# Substitutions in an Antibody Fv against a DUF309 Domain-Containing Protein

The target is a DUF309 domain-containing protein from the Cyanobacteriota/Melainabacteria group.

Target sequence: MNEKERMEEFLTGVGQFNRREFFECHETLEHLWTNDRSPERELIQGIIQIAVGYYHYLRSNRVGALKLLTRGLARVKKFQDKTMRLNIRQFALDVESNIHSIETSQVDTFPPITIPIIEVLQD

Starting design, VH then VL, each numbered sequentially along the chain shown: VH: QVQLVQSGSEVKKPGASVKVSCKASGYISTASEVSWVRQAPGQGLEWMGWISVNNGFTKYGNNLQGRVTVTTDTSTATAYMEVRSLTSDDTAVYYCAREFNNDDGESYLVWGQGTLVTVSS VL: DVVMTQSPLSLPVTLGQPASISCRSSQSLPPIDGDTYLNWFQQRPGQSPRRLIYKVSNRASGVPDRFSGSGSGTTFTLKISRVEAEDVGIYYCMQDQKFPFTFGQGTKVEIK

Predicted complex (target, then binder):
């Protein structure tokens, strides 16, 4: 896979995330991640985990949401802005805010949150 | 336990709309999701749409997109489904189903009794 | 859409004997976070559907242990170890992993 094809597949997954198609995002990015050997492999994995975390959130699975969002956030926070053309800092802040809201809720009062958009930066 | 009671049967003319209600009674959790499923006479089950109760996010079946709206009113523990621009092909029993997931990974799914909607000219 | 295809569509059974229903998906349903969201429902004559199995193999509350589910990828199976008269009805598989959610066509189980 050349760099253009790699970036196209990555941005397809990000678009799926932004449409809240989290299972599809997981499939697309996992296909990319399996054979990726770049330093950004861990960023891709972090986004996959965050997508799975929001899948759990939509399916009313608080424990799964908290677990996967937290794991994914830890991976994403290792990367600087503009890595793979993303606004990483803002995305990480939004996910962190969501984790806090979920973490501080009661078990059966699963809070409404605003699921973030992954902003793709222009160069 | 939780029971779902749906609104009564309806007879509609082609071109009209129908709105079916689905009220939960008993123990109620906002951490739930509601699906709407229909069954035409002598036919199988067709998933129509779904709503995540906590955040109002919805998804719909591809064949019904644009004609179906699913909503909830958490203050009355009631979900609603509206089908617009009815045709005779929409004659069916319409079911709601509400799913609850607990922190132990157990899933509970409760069905309403069904609402017969008959579309005839 | 993920198309769910059941086999057989009609299943005459003998009381006390095992029965098996197959469900195939048009796309693989690989686990997401360890689970595949594949369900089995029973609809007795004149009644609302009832979930028997969720996440491939978990029995719903109140479902007798003669019902079991198995499978992965594209192929899933519901088994009844000893058929009873109350098991008459239509059985549906259903995936709720990928939108839109989809049902199989149904398998009508009847006593011979």
């Amino acid at each position: 896979m050349n760099e253009k094809e790699r970036m196209e597949e990555f941005l397809t997954g990000v678009g799926q995330f932004n449409r809240r198609e989290f299972f599809e995002c997981h499939e697309t990015l996992e296909h990319l991640w399996t054979n990726d050997r770049s330093p950004e492999r861990e960023l891709i994995q972090g986004i996959i985990q965050i997508a799975v975390g929001y899948y759990h959130y939509l399916r009313s699975n608080r424990v799964g949401a908290l677990k996967l969002l937290t794991r994914g956030l830890a991976r994403v926070k290792k990367f600087q802005d503009k890595t793979m053309r993303l606004n990483i800092r803002q995305f990480a802040l939004d996910v962190e805010s969501n984790i806090h809201s979920i973490e501080t809720s009661q078990v059966d009062t699963f809070p409404p949150i605003t699921i973030p958009i992954i902003e793709v930066l222009q160069d | 336990q939780v029971q779902l009671v749906q609104s009564g049967s309806e007879v509609k003319k082609p071109g009209a709309s129908v709105k079916v209600s689905c009220k939960a009674s008993g123990y109620i959790s906002t951490a739930s999701e509601v699906s709407w499923v229909r069954q035409a006479p002598g036919q199988g089950l067709e998933w129509m749409g779904w709503i995540s109760v906590n955040n109002g996010f919805t998804k719909y079946g591809n064949n019904l997109q644009g004609r179906v709206t699913v909503t909830t009113d958490t203050s009355t523990a009631t979900a609603y489904m509206e089908v617009r621009s009815l045709t005779s092909d929409d004659t069916a029993v319409y079911y709601c189903a509400r799913e609850f997931n607990n922190d132990d990974g157990e899933s509970y799914l409760v069905w309403g009794q069904g609402t017969l909607v008959t579309v005839s000219s | 859409d993920v198309v769910m295809t059941q086999s057989p569509l009609s299943l005459p059974v003998t009381l006390g004997q095992p029965a098996s229903i197959s469900c195939r998906s048009s796309q693989s349903l690989p686990p997401i976070d360890g689970d595949t969201y594949l369900n089995w429902f029973q609809q007795r004559p004149g009644q609302s559907p009832r979930r028997l199995i969720y996440k491939v193999s978990n029995r719903a509350s109140g479902v007798p242990d003669r019902f079991s589910g198995s499978g992965s990828g594209t192929t899933f199976t519901l088994k009844i170890s000893r058929v009873e008269a109350e098991d008459v009805g239509i059985y549906y598989c259903m995936q709720d992993q990928k939108f839109p959610f989809t049902f199989g066509q149904g398998t009508k189980v009847e006593i011979k």

Every structure and every change in binding described here is computed by a model that judges predicted interfaces; none has been measured.

## VL I32→R

The first variant changes one residue in CDR-L1 of the starting design, which serves as the current lead. I32→R in VL is expected to lower affinity for the target, and by a large margin. In the lead, I32 lies against the target's F23, V52 and Y55, a largely nonpolar patch on its helices. With R32 the model settles on no reliable placement, so there are no new contacts to compare. A plausible reason is that a charged side chain is poorly suited to this greasy surface. The starting design remains the lead.

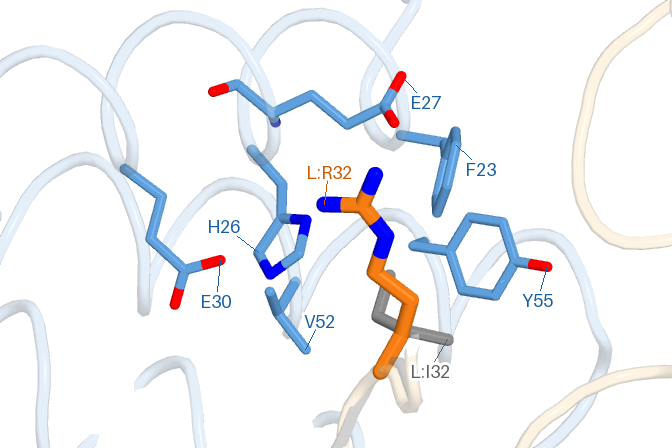
Close-up of VL I32→R laid onto the earlier design's pose, with the old side chain gray, the new one orange and target residues F23, H26, E27, E30, V52 and Y55 blue. These views use one predicted model apiece and draw its polar contacts as dashes; the text follows the consensus of the predictions, so the two can differ.

## VH S32→N

This variant alters CDR-H1, where the backbone of S32 hydrogen-bonds to the target's loop residue S60. S32→N in VH leaves the binder a much weaker one, according to the model. The substitution keeps a polar side chain, but the predicted complex no longer has a dependable arrangement. Since the original bond comes from the backbone, the loss cannot be put down to a missing side-chain bond; the larger side chain may simply fit less well. The lead does not change.

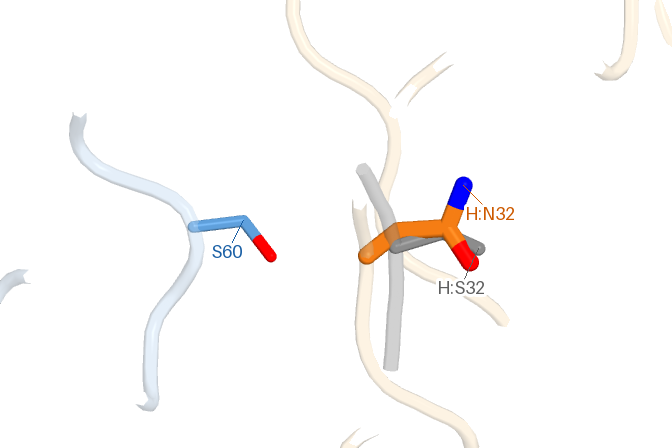
Close-up of VH S32→N beside target residue S60.

## VL K98→G

Here the long, positively charged K98 of CDR-L3 gives way to glycine, which has no side chain. Engineered into the current lead, K98→G is predicted to tighten binding to the target. K98 rests on the target's F23 and E24, two helix residues; G98 only grazes F23. The design therefore improves while giving up contact, including the proximity of a lysine to an oppositely charged glutamate. The listed contacts do not explain the gain. The G98 variant becomes the current lead.

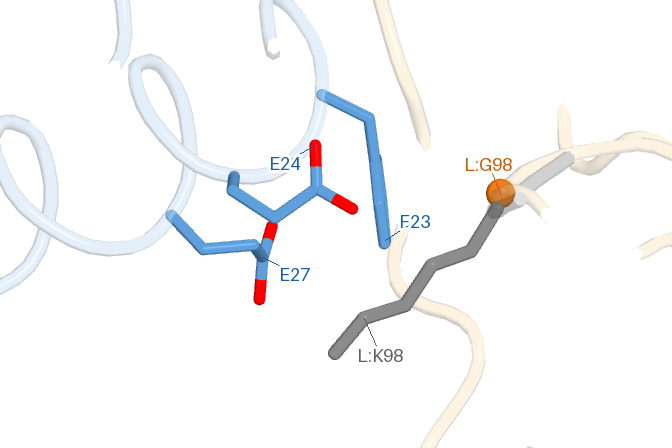
Close-up of VL K98→G with target residues F23, E24 and E27.

## VH S52→I

S52 sits in CDR-H2, where its side chain hydrogen-bonds to the backbone of the target's L58 and also touches that residue. As far as binding the target goes, S52→I is predicted to be strongly detrimental. Isoleucine is bulkier than serine and cannot form a side-chain hydrogen bond, and the model finds no trustworthy placement for the variant. The likely problem is added bulk at a closely packed position, perhaps made worse by the lost polarity. The G98 design stays in the lead.

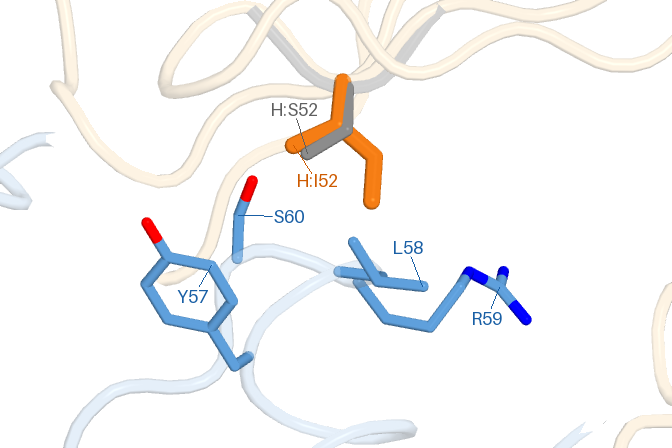
Close-up of VH S52→I laid onto the earlier design's pose, with target residues Y57, L58, R59 and S60.

## VH D103→E

D103, in CDR-H3, forms a salt bridge with the target's R62 and lies against V63. The substitution keeps the negative charge and lengthens the side chain. Swapped into the current lead, D103→E is predicted to impair binding to the target severely. No stable predicted interface remains from which to read E103's contacts. Because the charge is conserved, charge alone evidently does not satisfy this position; the longer side chain may be what it fails to accommodate. The variant is set aside.

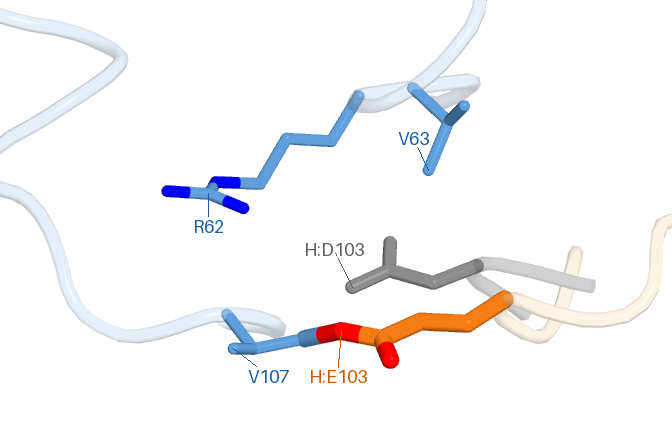
Close-up of VH D103→E with target residues R62, V63 and V107.

## VH S52→N

Position 52 of CDR-H2 is changed again, this time to a residue that can still form side-chain hydrogen bonds. S52→N in VH is expected to lower affinity for the target by a large margin. The lead's side-chain bond to the L58 backbone has no reliable counterpart, because the model again fails to settle on a pose. Asparagine is polar, so polarity by itself does not rescue the site. Like isoleucine, it is larger than serine, which makes size the simpler inference. The lead is unchanged.

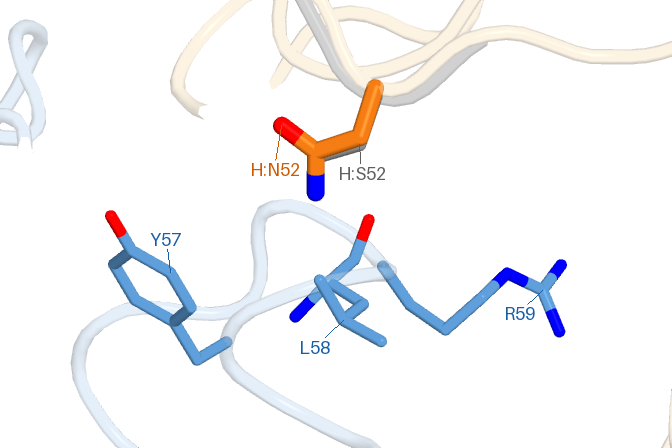
Close-up of VH S52→N laid onto the earlier design's pose, with target residues Y57, L58 and R59.

## VH S29→M with VL P30→W and D96→E

This variant combines changes in CDR-H1, CDR-L1 and CDR-L3. Together, the three substitutions leave the binder a weaker one in the model's estimate. S29 loses its side-chain hydrogen bond to the D108 backbone, and M29 merely lies against D108. W30 grazes H26, where P30 had rested on E27. E96 keeps both the backbone hydrogen bond and the salt bridge to R59, and its backbone also bonds to Y55.

Elsewhere, Y37 of VL gains contact with H56, but the hydrogen bonds from VH S32 to S60 and from S52 to L58 disappear. One possible reason is that these lost polar contacts outweigh the gains, though no single edit can be blamed. The lead stands.

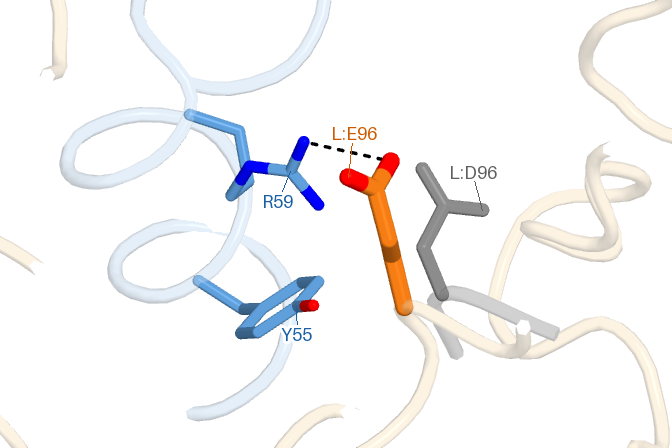
Close-up of VL D96→E with target residues Y55 and R59.

## VH S29→R with A31→N and E33→Q

All three changes fall in CDR-H1. Engineered into the current lead, the set is predicted to tighten binding to the target. R29 replaces serine's hydrogen bond to the D108 backbone with a salt bridge to D108. N31 keeps contact with F110 and adds a hydrogen bond from its own backbone to S60. Q33 gives up E33's salt bridge with R59, but its side chain bonds to the R59 backbone and it also hydrogen-bonds to S60.

The salt bridge from VH E99 to R59 is lost as well. The new polar contacts may more than compensate, but the edits were made together and their shares cannot be separated. This triple variant becomes the current lead.

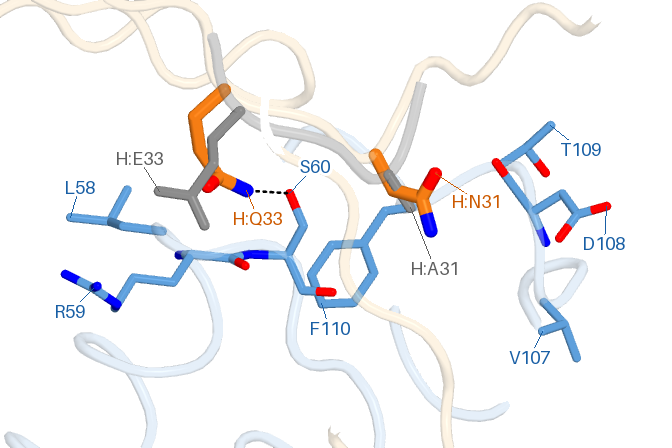
Close-up of VH A31→N and E33→Q with target residues L58, R59, S60, V107, D108, T109 and F110.

## VH Q33→T and N54→V with VL Q97→W

This variant touches CDR-H1, CDR-H2 and CDR-L3. As far as binding the target goes, the combination is predicted to be strongly detrimental. T33 still lies against R59 but loses Q33's hydrogen bonds to R59 and S60. V54 keeps its contact with F110 and adds Y57. W97 stays on F23 and reaches E27, yet the backbone hydrogen bond from position 97 to Y55 is gone.

VH E99 regains its salt bridge with R59, while VL D33 loses its hydrogen bond to H56. Lost hydrogen bonding is a reasonable explanation, though the responsible edit is unknown. The lead is retained.

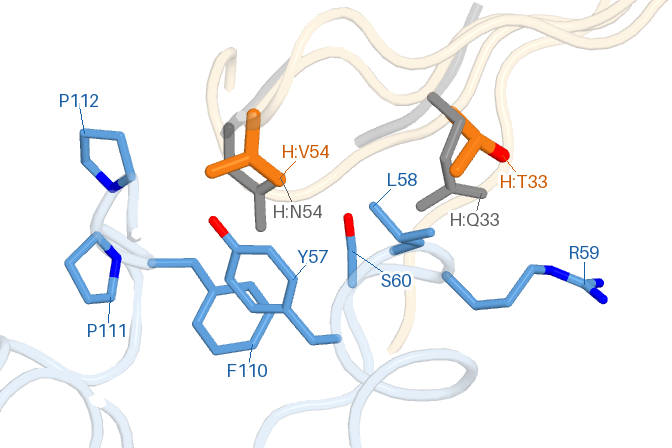
Close-up of VH N54→V and Q33→T with target residues Y57, L58, R59, S60, F110, P111 and P112.

## VH Y27→W with N31→S and D103→P

Two CDR-H1 changes are joined by one in CDR-H3. Swapped into the current lead, the trio is predicted to impair binding to the target. Y27 hydrogen-bonds to D108 and lies against it, whereas W27 only brushes it. S31 still bonds to S60 and touches F110. D103, which rests on V63 in this lead, becomes a proline that skims V107 and D108.

The hydrogen bonds from S32 to S60 and from S52 to L58 are also lost. Weaker polar contact may contribute, but the blame cannot be divided. The lead carries on unaltered.

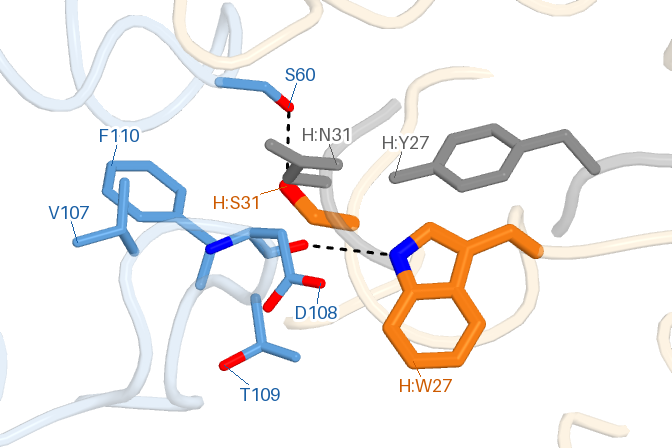
Close-up of VH N31→S and Y27→W with target residues S60, V107, D108, T109 and F110.

## VH D103→W

Position 103 of CDR-H3 now receives a large aromatic side chain on its own. D103→W in VH is expected to lower affinity for the target. D103's contact with V63 vanishes, and W103 finds no lasting contact of its own. N31 gains a side-chain hydrogen bond to the D108 backbone, but VL D33 lets go of L68. The tryptophan is probably too big to take the place of the compact aspartate. The lead keeps D103.

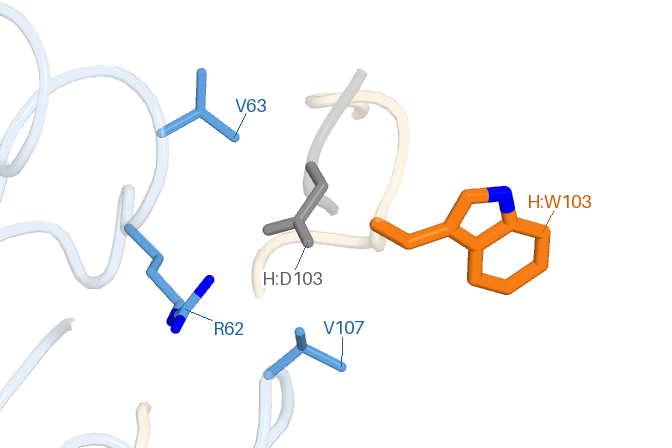
Close-up of VH D103→W with target residues R62, V63 and V107.

## VH Y27→F and S32→R with VL I32→V

This variant pairs two CDR-H1 changes with a conservative one in CDR-L1. Together they leave the binder a much weaker one, by the model's prediction. F27 lacks tyrosine's hydroxyl group and loses all steady contact with D108. R32 of VH only skims S60, without the backbone hydrogen bond. V32 of VL remains on F23, V52 and Y55 but no longer reaches H26.

The bond from S52 to the L58 backbone goes too. The loss of polar contacts is a likely factor, but the three edits remain entangled. The variant is not carried forward.

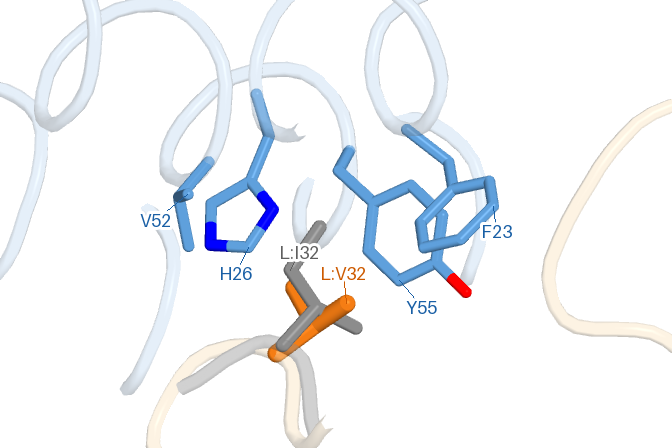
Close-up of VL I32→V with target residues F23, H26, V52 and Y55.

## VH D103→I

A branched, nonpolar side chain now replaces D103 in CDR-H3. Engineered into the current lead, D103→I is predicted to loosen binding to the target greatly. The aspartate's contact with V63 gives way to a faint touch on V107, and S32 loses its backbone hydrogen bond to S60. Isoleucine might seem a natural partner for valine, yet greasiness does not secure the contact here. The lead is kept.

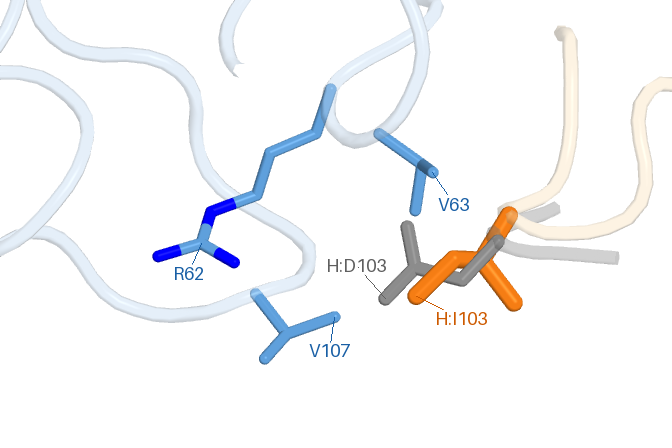
Close-up of VH D103→I with target residues R62, V63 and V107.

## VH K59→F with VL Y37→E and D96→E

The changes lie in CDR-H2, CDR-L1 and CDR-L3. As far as binding the target goes, this combination is predicted to be strongly detrimental. F59 gains contact with R20, where K59 had only grazed R19. E37, however, scarcely meets Y55 and R59, which Y37 had covered. E96 keeps its backbone hydrogen bond to R59 but loses the salt bridge.

Farther away, VH Y27 loses its bond to D108, and N55 loses its contacts with L58 and I113. Replacing an aromatic ring with a charged chain at position 37 may hurt, but no variant isolates it. The lead holds.

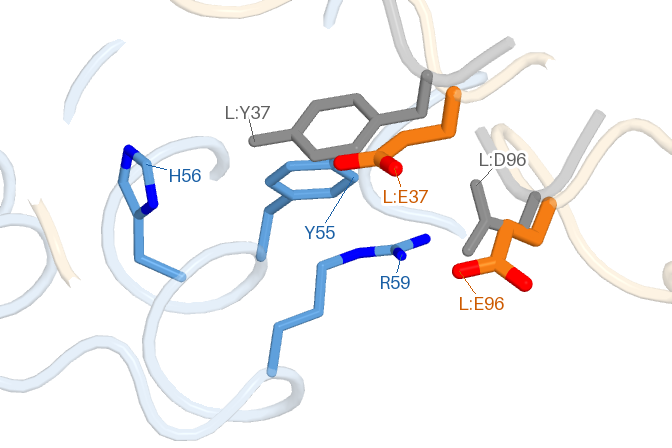
Close-up of VL Y37→E and D96→E with target residues Y55, H56 and R59.

## VH N101→V

N101, in CDR-H3, uses its side chain to hydrogen-bond to the R59 backbone. Swapped into the current lead, N101→V is not predicted to alter binding to the target appreciably. V101 cannot make that bond and instead lies against S60 and N61. R29 gains packing against D108, while S52 loses its bond to L58. The new contacts may roughly offset the lost ones. With no clear advantage, the variant is not adopted, and the lead keeps N101.

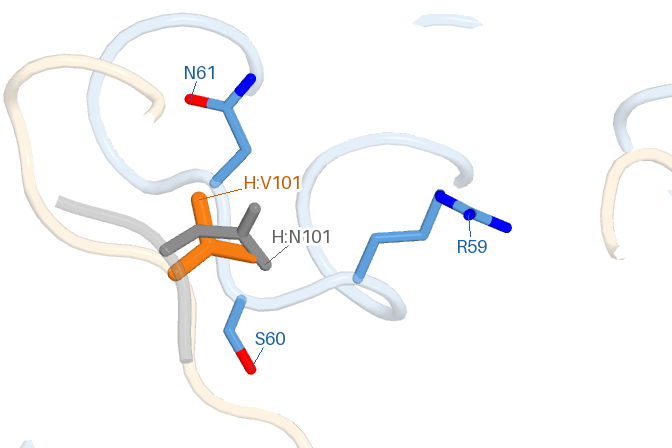
Close-up of VH N101→V with target residues R59, S60 and N61.

## The overall best design

The best design is the one carrying VL K98→G and VH S29→R, A31→N and E33→Q. It is predicted to bind far better than the starting design, though its modelled interface is only moderately certain.

Final design, VH then VL: VH: QVQLVQSGSEVKKPGASVKVSCKASGYIRTNSQVSWVRQAPGQGLEWMGWISVNNGFTKYGNNLQGRVTVTTDTSTATAYMEVRSLTSDDTAVYYCAREFNNDDGESYLVWGQGTLVTVSS VL: DVVMTQSPLSLPVTLGQPASISCRSSQSLPPIDGDTYLNWFQQRPGQSPRRLIYKVSNRASGVPDRFSGSGSGTTFTLKISRVEAEDVGIYYCMQDQGFPFTFGQGTKVEIK

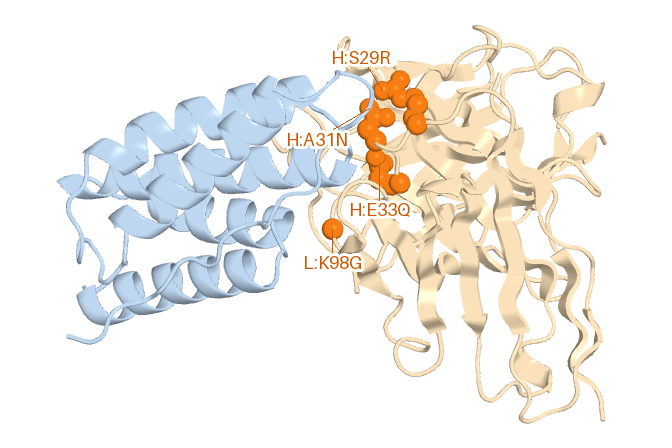
The whole final complex, with the target pale blue, the binder pale orange and the side chains that differ from the start shown as orange spheres.

## What this target wants from a binder

The predictions favor a polar CDR-H1 facing the target's S60 and D108. Tyrosine at VH 27 and arginine at 29 both engage D108, while N31, S32 and Q33 hydrogen-bond around R59 and S60. The gain from R29, N31 and Q33 belongs to the group. At position 32, serine is favored: asparagine fails alone, and arginine fails in company.

In CDR-H2, the predictions favor a small serine at 52, since both isoleucine and asparagine do badly there. In CDR-H3, they favor aspartate at 103. Glutamate, tryptophan and isoleucine all lose ground individually, and proline does so within a combination, so neither charge nor greasiness alone is enough. Position 101 is more forgiving, accepting asparagine or valine about equally.

On the light chain, the predictions favor a nonpolar residue at 32 against F23, V52 and Y55. Arginine is best avoided there, while valine remains unresolved because it was tested only alongside other changes. Aspartate at 96, which pairs with R59, and tyrosine at 37 are reasonable to keep, although their replacements also appeared only in combinations. Glycine is favored over lysine at 98, a reminder that more contact does not always mean better predicted binding.